Client: What surface of the target does the binder cover? These are the sequences.

The target, an S1 motif domain-containing protein from Bdelloidea: MTTSTIDSSVQKQLVVPGKILTDDTSNFMRGHGTYVDSTKSHLKASVAGVVNKVDRLLCVEPVENTRYLGEVGHVVIGRVLKVDQSRWIVDIQSRLDAYLPLASVNLPGGENRRRIEDDERNMRQYLKEGDLFSAEIQQMYQDGTLALQTRNLRYGKLGEGILVHVRSSLVKRTKNHFHSLPCGASVIRGCNGAIWICPPISTSSSDNNIVDTGGYVKNIESVSIDVRKTIVRLSNCIQILNQLGLPIYDTSIMDIYDISQEYEIDELIQPKIIQILSKNLQQQKEIINGGGGEGGGNKQDLYSHDMQEE

The starting minibinder, 67 residues: SEIEELKEEFAEIYQQEFPNEVDYDEIFKKFEDFVEDNKDLSPEQYLILLVNLFQSYFLLFFKFFYR

Predicted starting complex, target first:
Amino acid sequence: MTTSTIDSSVQKQLVVPGKILTDDTSNFMRGHGTYVDSTKSHLKASVAGVVNKVDRLLCVEPVENTRYLGEVGHVVIGRVLKVDQSRWIVDIQSRLDAYLPLASVNLPGGENRRRIEDDERNMRQYLKEGDLFSAEIQQMYQDGTLALQTRNLRYGKLGEGILVHVRSSLVKRTKNHFHSLPCGASVIRGCNGAIWICPPISTSSSDNNIVDTGGYVKNIESVSIDVRKTIVRLSNCIQILNQLGLPIYDTSIMDIYDISQEYEIDELIQPKIIQILSKNLQQQKEIINGGGGEGGGNKQDLYSHDMQEE
Amino acid sequence: SEIEELKEEFAEIYQQEFPNEVDYDEIFKKFEDFVEDNKDLSPEQYLILLVNLFQSYFLLFFKFFYR
């Protein structure tokens, strides 16, 4: 098996998300970083990156191409590549193939008995090609494939929000990967390096919408400009953590978010501003540690830590 | 050249998704300013900057893009 000649034939073709890679989906297999527009049968890039074609397999390799190996119990965010007969084929940016069996999801409606027979026909009503969802890795098989599950009510289809890709090694593994941040947004930190930022809508188990988990009821709920600003700022702040190689978790996200408030949201993508914020973060850590350690951590001032400790 | 093609393609994709509601001249002007300030960028870094600028601008003023 040789892959080197194929890489040469398509090397360095950069694509943006949404770029049509081919009109003829029957002649090409769907690889990582691609999806099919179910209404037009176009294979499209789902991430920014470099097109990689091996025989009939089309992939888009992200610019920061660090493949996630997968571990049982990890929370991940995936995108549906294909709806198969009793499972969804899913892209979680992993080296190993991933799928979500129909048996591993909570079916909407709560009428357990009556839905078993027709559920395979209705799979696209739950998740269709291109949809994003949160899940947990349930099992790794000997052939290297990863089986996902969404049986916990906190998992499921993602609604409106923004997806940020970071290096999976930077996502700090903690007991809780679902956060309601004090700034007014919700974040899901996928161990696969996919981070979801959305309005402060809890995915708790208390409502009918929890069974659908962002299902088929179109909610044209307006999102205020203040919430949109928060979400975009968080997205840019998480990308700063990624570029700086810093661990990504609820505390680090809020630390960078708070110091970023002195800059306009679109300034946060500029390398010169990122360097300034890096220095401010380092100074903030040095003052806390040198000034008295944990006592300084009880500061509830919104944006900065006082230098006066003990 | 290739970078101009990427700019035009991305703007075209966004216009297809959200037709004629975006001031692309403003986005392109900001992008040119960023390029002037960051001339040492690799083509891959340039692509990331372009994508992040478009998404930040678009999400601020128009509508979420969940892709």

Consultant: It covers a greasy patch around target Val16 and Pro17, a hollow near Gly161 and Ile231, and a helical face reaching Ile269. All structures and outcomes here are computed, not measured. Each trial mutates the parent, the best binder so far.

Client: Do tyrosine in place of Val51 and methionine in place of Leu53, in helix 3, strengthen binding?

Consultant: No, predicted binding stays about the same. Tyr51 keeps target Pro17 and adds Val16 and His165, but Met53 loses target Ile269. Gains and losses may cancel, and the parent stays.

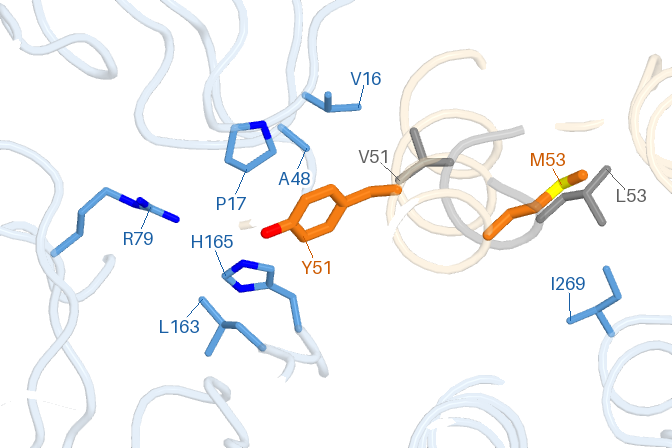
Tyr51 and Met53 near target Pro17, His165 and Ile269, with old side chains gray, new ones orange and target residues blue. In every panel, a dashed line is a polar contact in that particular model; the text follows the consensus of the predictions, so the two can differ.

Client: Is glutamine in place of Glu2, with serine in place of Phe65, neutral?

Consultant: No, it is predicted to be detrimental. Glu2 in helix 1 and Phe65 in the tail only graze the target, and the variant has no reliable pose, so contacts don't explain it.

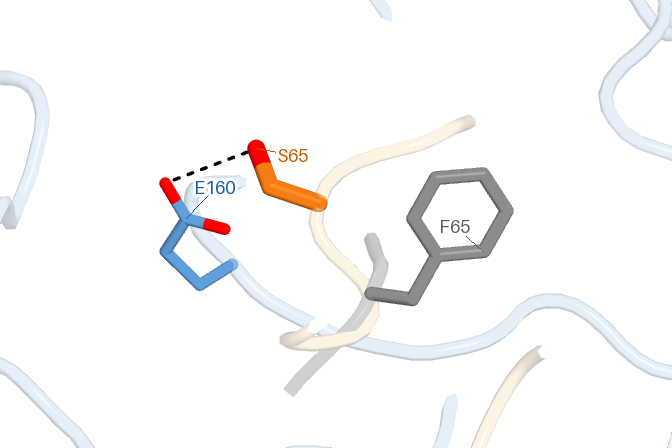
Serine in place of Phe65, with target Glu160.

Client: What is the expected effect of isoleucine in place of Leu47 and alanine in place of Phe62?

Consultant: Little or none, so the parent stays. In helix 3, Leu47 lies against target Leu14 through Val16, while Phe62 brushes Arg228. The variant's pose is uncertain, so this is weak evidence of tolerance.

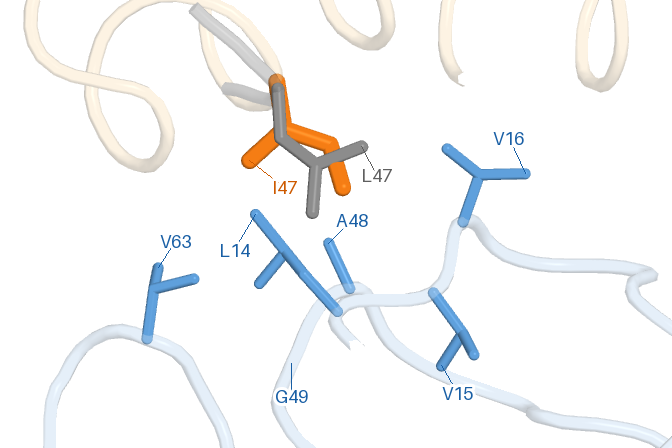
Isoleucine in place of Leu47, near target Leu14, Val16 and Ala48.

Client: Do isoleucine in place of Leu60 and phenylalanine in place of the terminal Arg67 strengthen binding?

Consultant: Yes, in the prediction, and this becomes the parent. Position 60 gives up packing on target Lys229, and both new residues touch only lightly. The pose shifts, letting binder Asn52 hydrogen-bond to target Gln239 and binder Ser56 meet Ile265 and Asp266. That reseating may be the benefit, but neither mutation is isolated.

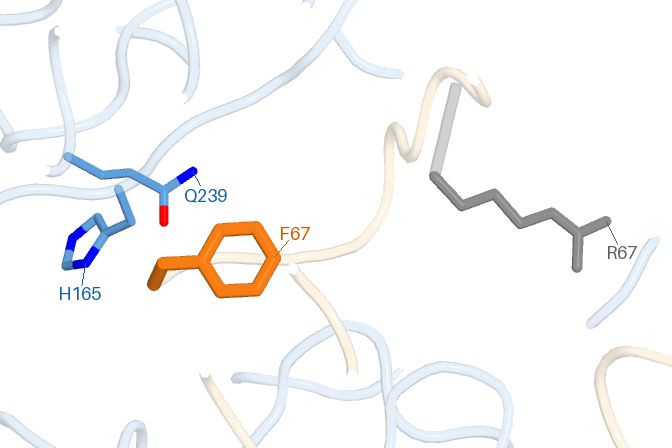
Phenylalanine in place of Arg67, near target His165 and Gln239, with the old binder laid onto the new pose.

Client: Is serine in place of Phe64 neutral?

Consultant: No, predicted binding is far weaker, with no dependable pose. In this parent, the tail's Phe64 rests on target Tyr35 and Ser46. Small, polar serine presumably cannot replace the ring's broad contact.

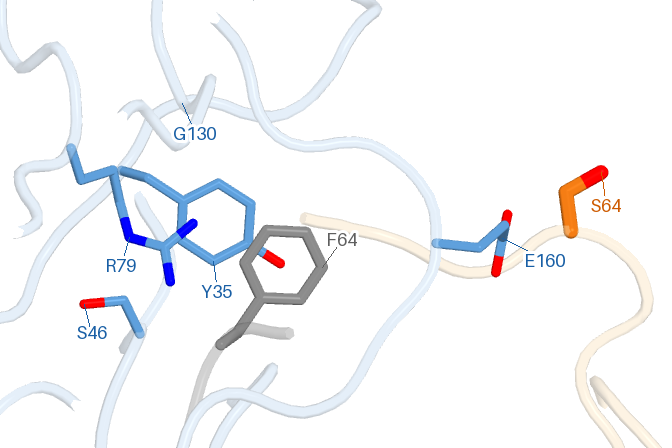
Serine in place of Phe64, laid onto the parent's pose near target Tyr35 and Ser46.

Client: What should I expect from methionine in place of Phe62 and tyrosine in place of Phe65?

Consultant: Weaker predicted binding. The parent's backbone at these positions hydrogen-bonds to target Leu163 and Ser46. Both bonds go as the pose shifts, as does the one to target Gln239. Met62's new backbone bond to target Arg228 apparently doesn't compensate.

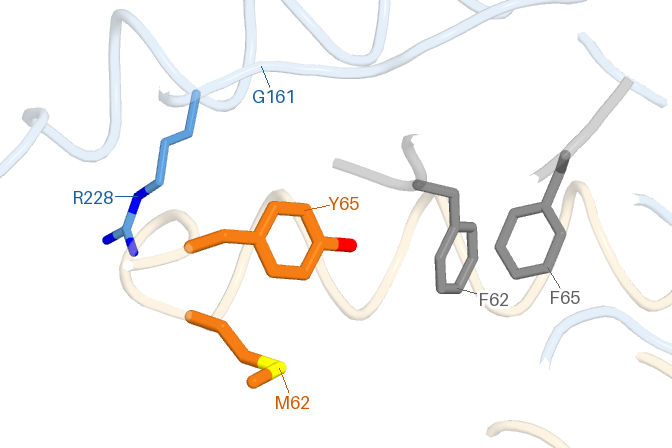
Met62 and Tyr65 near target Arg228 and Gly161, with the old binder laid onto the new pose.

Client: Does valine in place of Ile48 strengthen binding?

Consultant: No, modelled binding stays about the same, and the parent stands. Either helix 3 side chain only skims target Val63, so one carbon probably matters little.

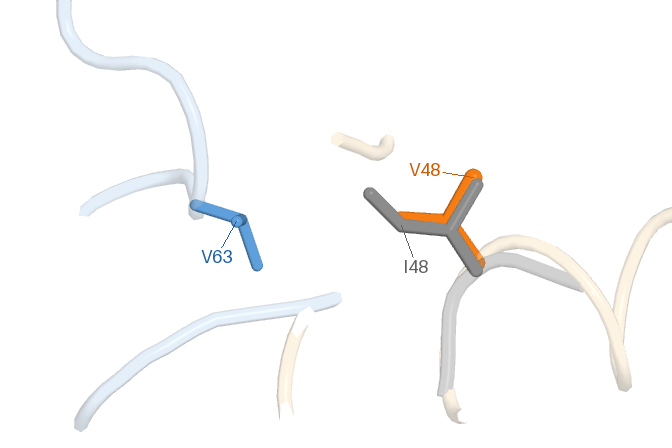
Valine in place of Ile48, beside target Val63.

Client: Is tryptophan in place of Glu2 neutral?

Consultant: Yes, it is predicted to be, and is not kept. Glu2 hardly reaches target Lys12 and Leu14, and tryptophan finds no lasting partner.

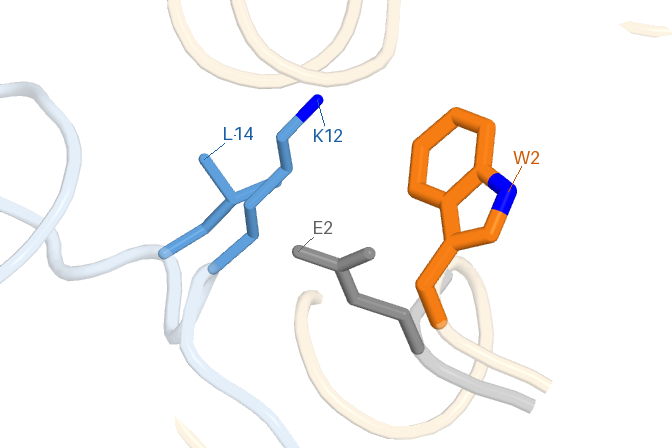
Tryptophan in place of Glu2, with target Lys12 and Leu14.

Client: What is expected of proline in place of Leu47 and phenylalanine in place of Leu59?

Consultant: Far weaker predicted binding, with no trustworthy pose. Leu47 covers target Val16 and Ala48, and Leu59 fits against Ile225, Lys229 and Val232. Proline may disrupt helix 3, or the ring may crowd a snug site.

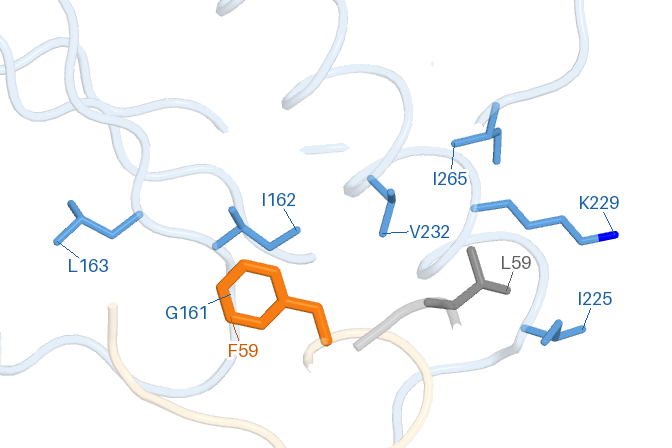
Phenylalanine in place of Leu59, laid onto the parent's pose near target Ile225, Lys229 and Val232.

Client: Do tyrosine in place of Phe10 and leucine in place of Ile13, in helix 1, strengthen binding?

Consultant: No, predicted binding gets much weaker and the pose is unresolved. Both originals touch target Val16, and Ile13 also meets Gly18 and Lys19. The added hydroxyl or altered branching could spoil that fit.

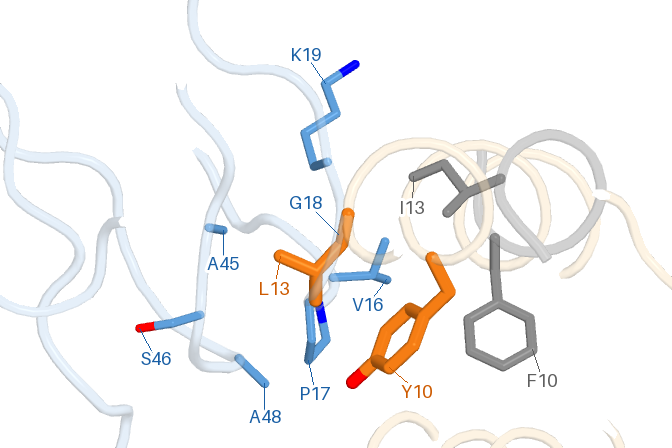
Tyr10 and Leu13 laid onto the parent's pose near target Val16, Gly18 and Lys19.

Client: Is leucine in place of both Ile48 and Phe64 neutral?

Consultant: No, it is predicted to be very detrimental, leaving no reliable pose. Ile48 is peripheral, so I suspect losing the ring against target Tyr35 and Ser46, as with serine.

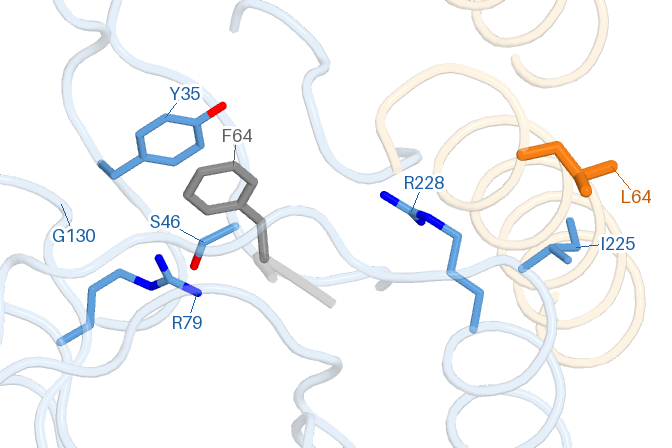
Leucine in place of Phe64, laid onto the parent's pose near target Tyr35 and Ser46.

Client: What is the expected effect of lysine in place of Phe61, in helix 3?

Consultant: It is expected to diminish binding. Phe61 fills the target hollow lined by Gly161, Ile162, Val223 and Ile231, whereas lysine merely brushes Arg228 in a shifted pose. A charge probably suits that greasy lining poorly.

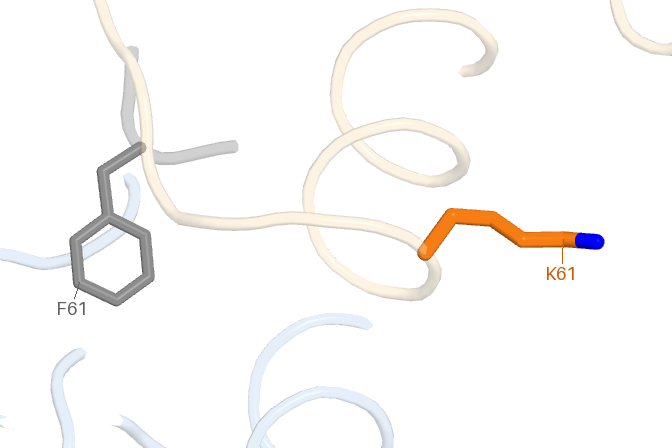
Lysine in place of Phe61, with the old binder laid onto the new pose and no target residue close enough to draw.

Client: Does methionine in place of Phe10 strengthen binding?

Consultant: Yes, the predicted gain is large, making this the parent. Both side chains touch target Val16, so that contact doesn't explain it. Flexible methionine may let the binder settle differently: binder Lys30 and Phe34 now press on target Asp266, and binder Asn38 hydrogen-bonds to Gln270, although the bond to target Gln239 is lost.

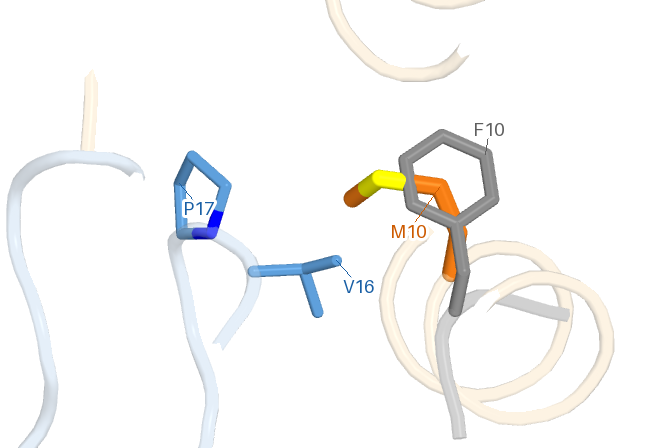
Methionine in place of Phe10, beside target Val16 and Pro17.

Client: Is arginine in place of Gln55, with asparagine in place of Ser56, neutral?

Consultant: No, it is predicted to be beneficial, and both are carried forward. In helix 3, Gln55 makes only light contact, while the longer Arg55 hydrogen-bonds to target Ser235 and the Leu163 backbone. Asn56 keeps serine's bond to target Asn236 and adds packing on Val232. The Gln239 bond returns, and binder Glu17 forms a salt bridge with target Lys44. This polar network probably helps, though the credit can't be divided.

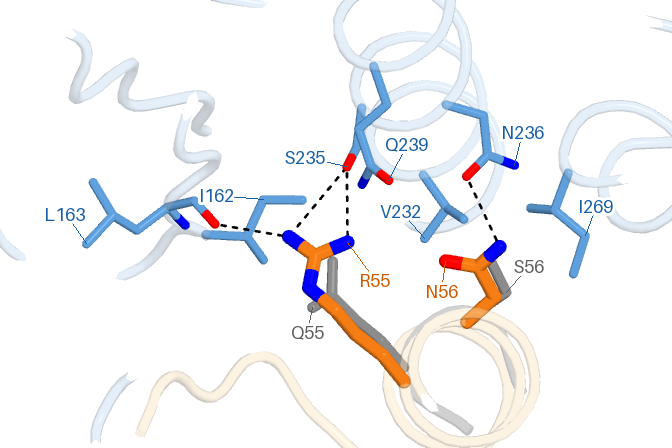
Arg55 and Asn56 near target Leu163, Val232, Ser235 and Asn236.

Client: What should I expect from methionine in place of Phe34 and leucine in place of Ile48?

Consultant: Essentially unchanged predicted binding, so the parent stays. On helix 2, Met34 covers target Asp266, Ile269 and Gln270 just as the ring does, suggesting that nonpolar bulk suffices. Position 48 remains marginal.

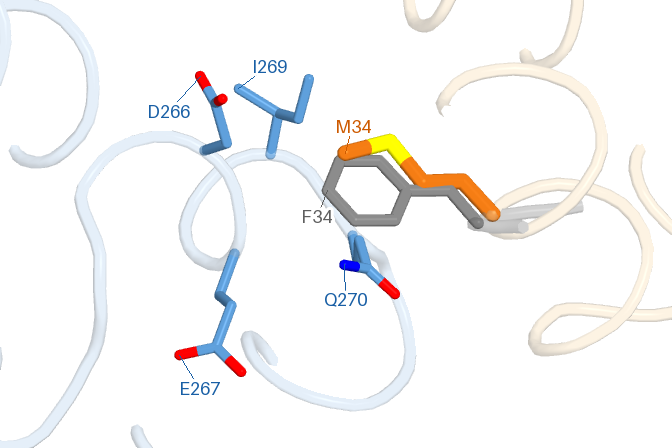
Methionine in place of Phe34, against target Asp266, Ile269 and Gln270.

Client: Do glutamine in place of Glu2 and tryptophan in place of Phe65 strengthen binding?

Consultant: No, predicted binding gets far weaker. Both gain contacts: Gln2 reaches target Leu14, and Trp65 enters the hollow by Gly161 and Ile231. But the pose shifts, breaking links to target Lys44, Ser235 and Gln239, which may cost more.

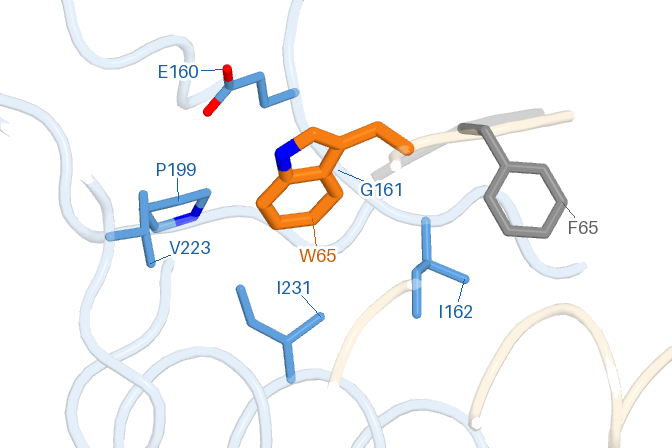
Tryptophan in place of Phe65, among target Glu160, Gly161, Val223 and Ile231.

Client: Is glutamate in place of Lys39 neutral?

Consultant: Yes, as modelled, and it is not kept. Neither side chain holds a contact from this loop, which probably explains why reversing the charge does little.

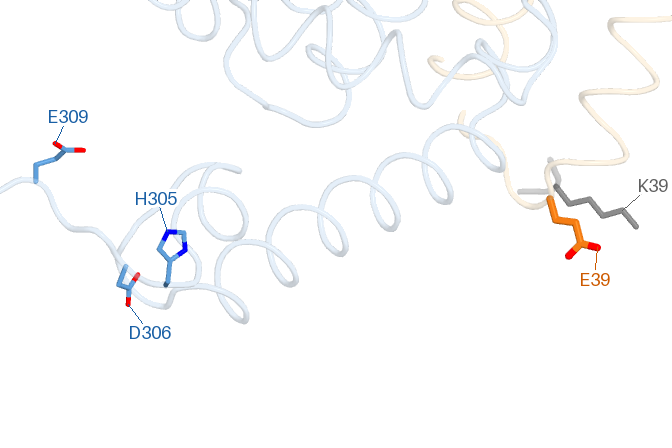
Glutamate in place of Lys39, with target His305, Asp306 and Glu309.

Client: Which design is best overall?

Consultant: The one carrying Met10, Arg55, Asn56, Ile60 and Phe67. It has a confident modelled interface and is predicted to bind far better than the start.

Its sequence: SEIEELKEEMAEIYQQEFPNEVDYDEIFKKFEDFVEDNKDLSPEQYLILLVNLFRNYFLIFFKFFYF

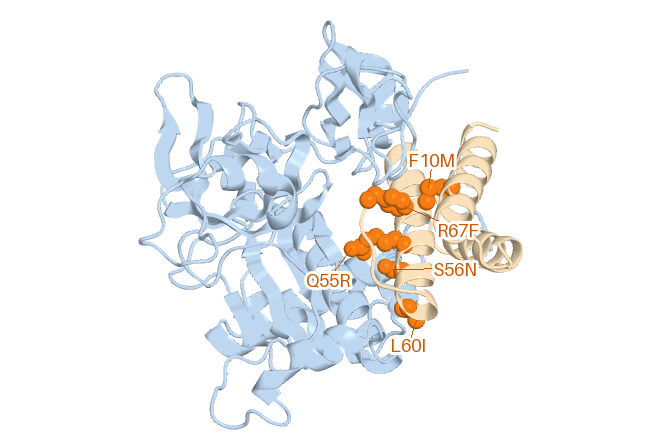
The final complex, target pale blue and binder pale orange, with side chains that differ from the start as orange spheres.

Client: What does this target want from a binder?

Consultant: The predictions favor nonpolar packing joined by hydrogen bonds. Binder Met10, Ile13 and Val51 cover the target's Val16 to Lys19 stretch. Binder Leu59 and Ile60 meet target Val232, while phenylalanine or methionine at binder position 34 covers target Ile269. Binder Phe64 occupies the hollow in this design, and its ring appears important. Between these patches, binder Asn52, Arg55 and Asn56 supply polar partners for target Gln239, Ser235 and Asn236.

The predictions argue against serine or leucine at binder position 64 and lysine at 61. Replacing Phe65, proline at 47 with phenylalanine at 59, and tyrosine at 10 with leucine at 13 also fare poorly, though only paired mutations support those warnings. Positions 2, 39 and 48 seem to offer little, and new contacts appear not to help when they displace the polar network.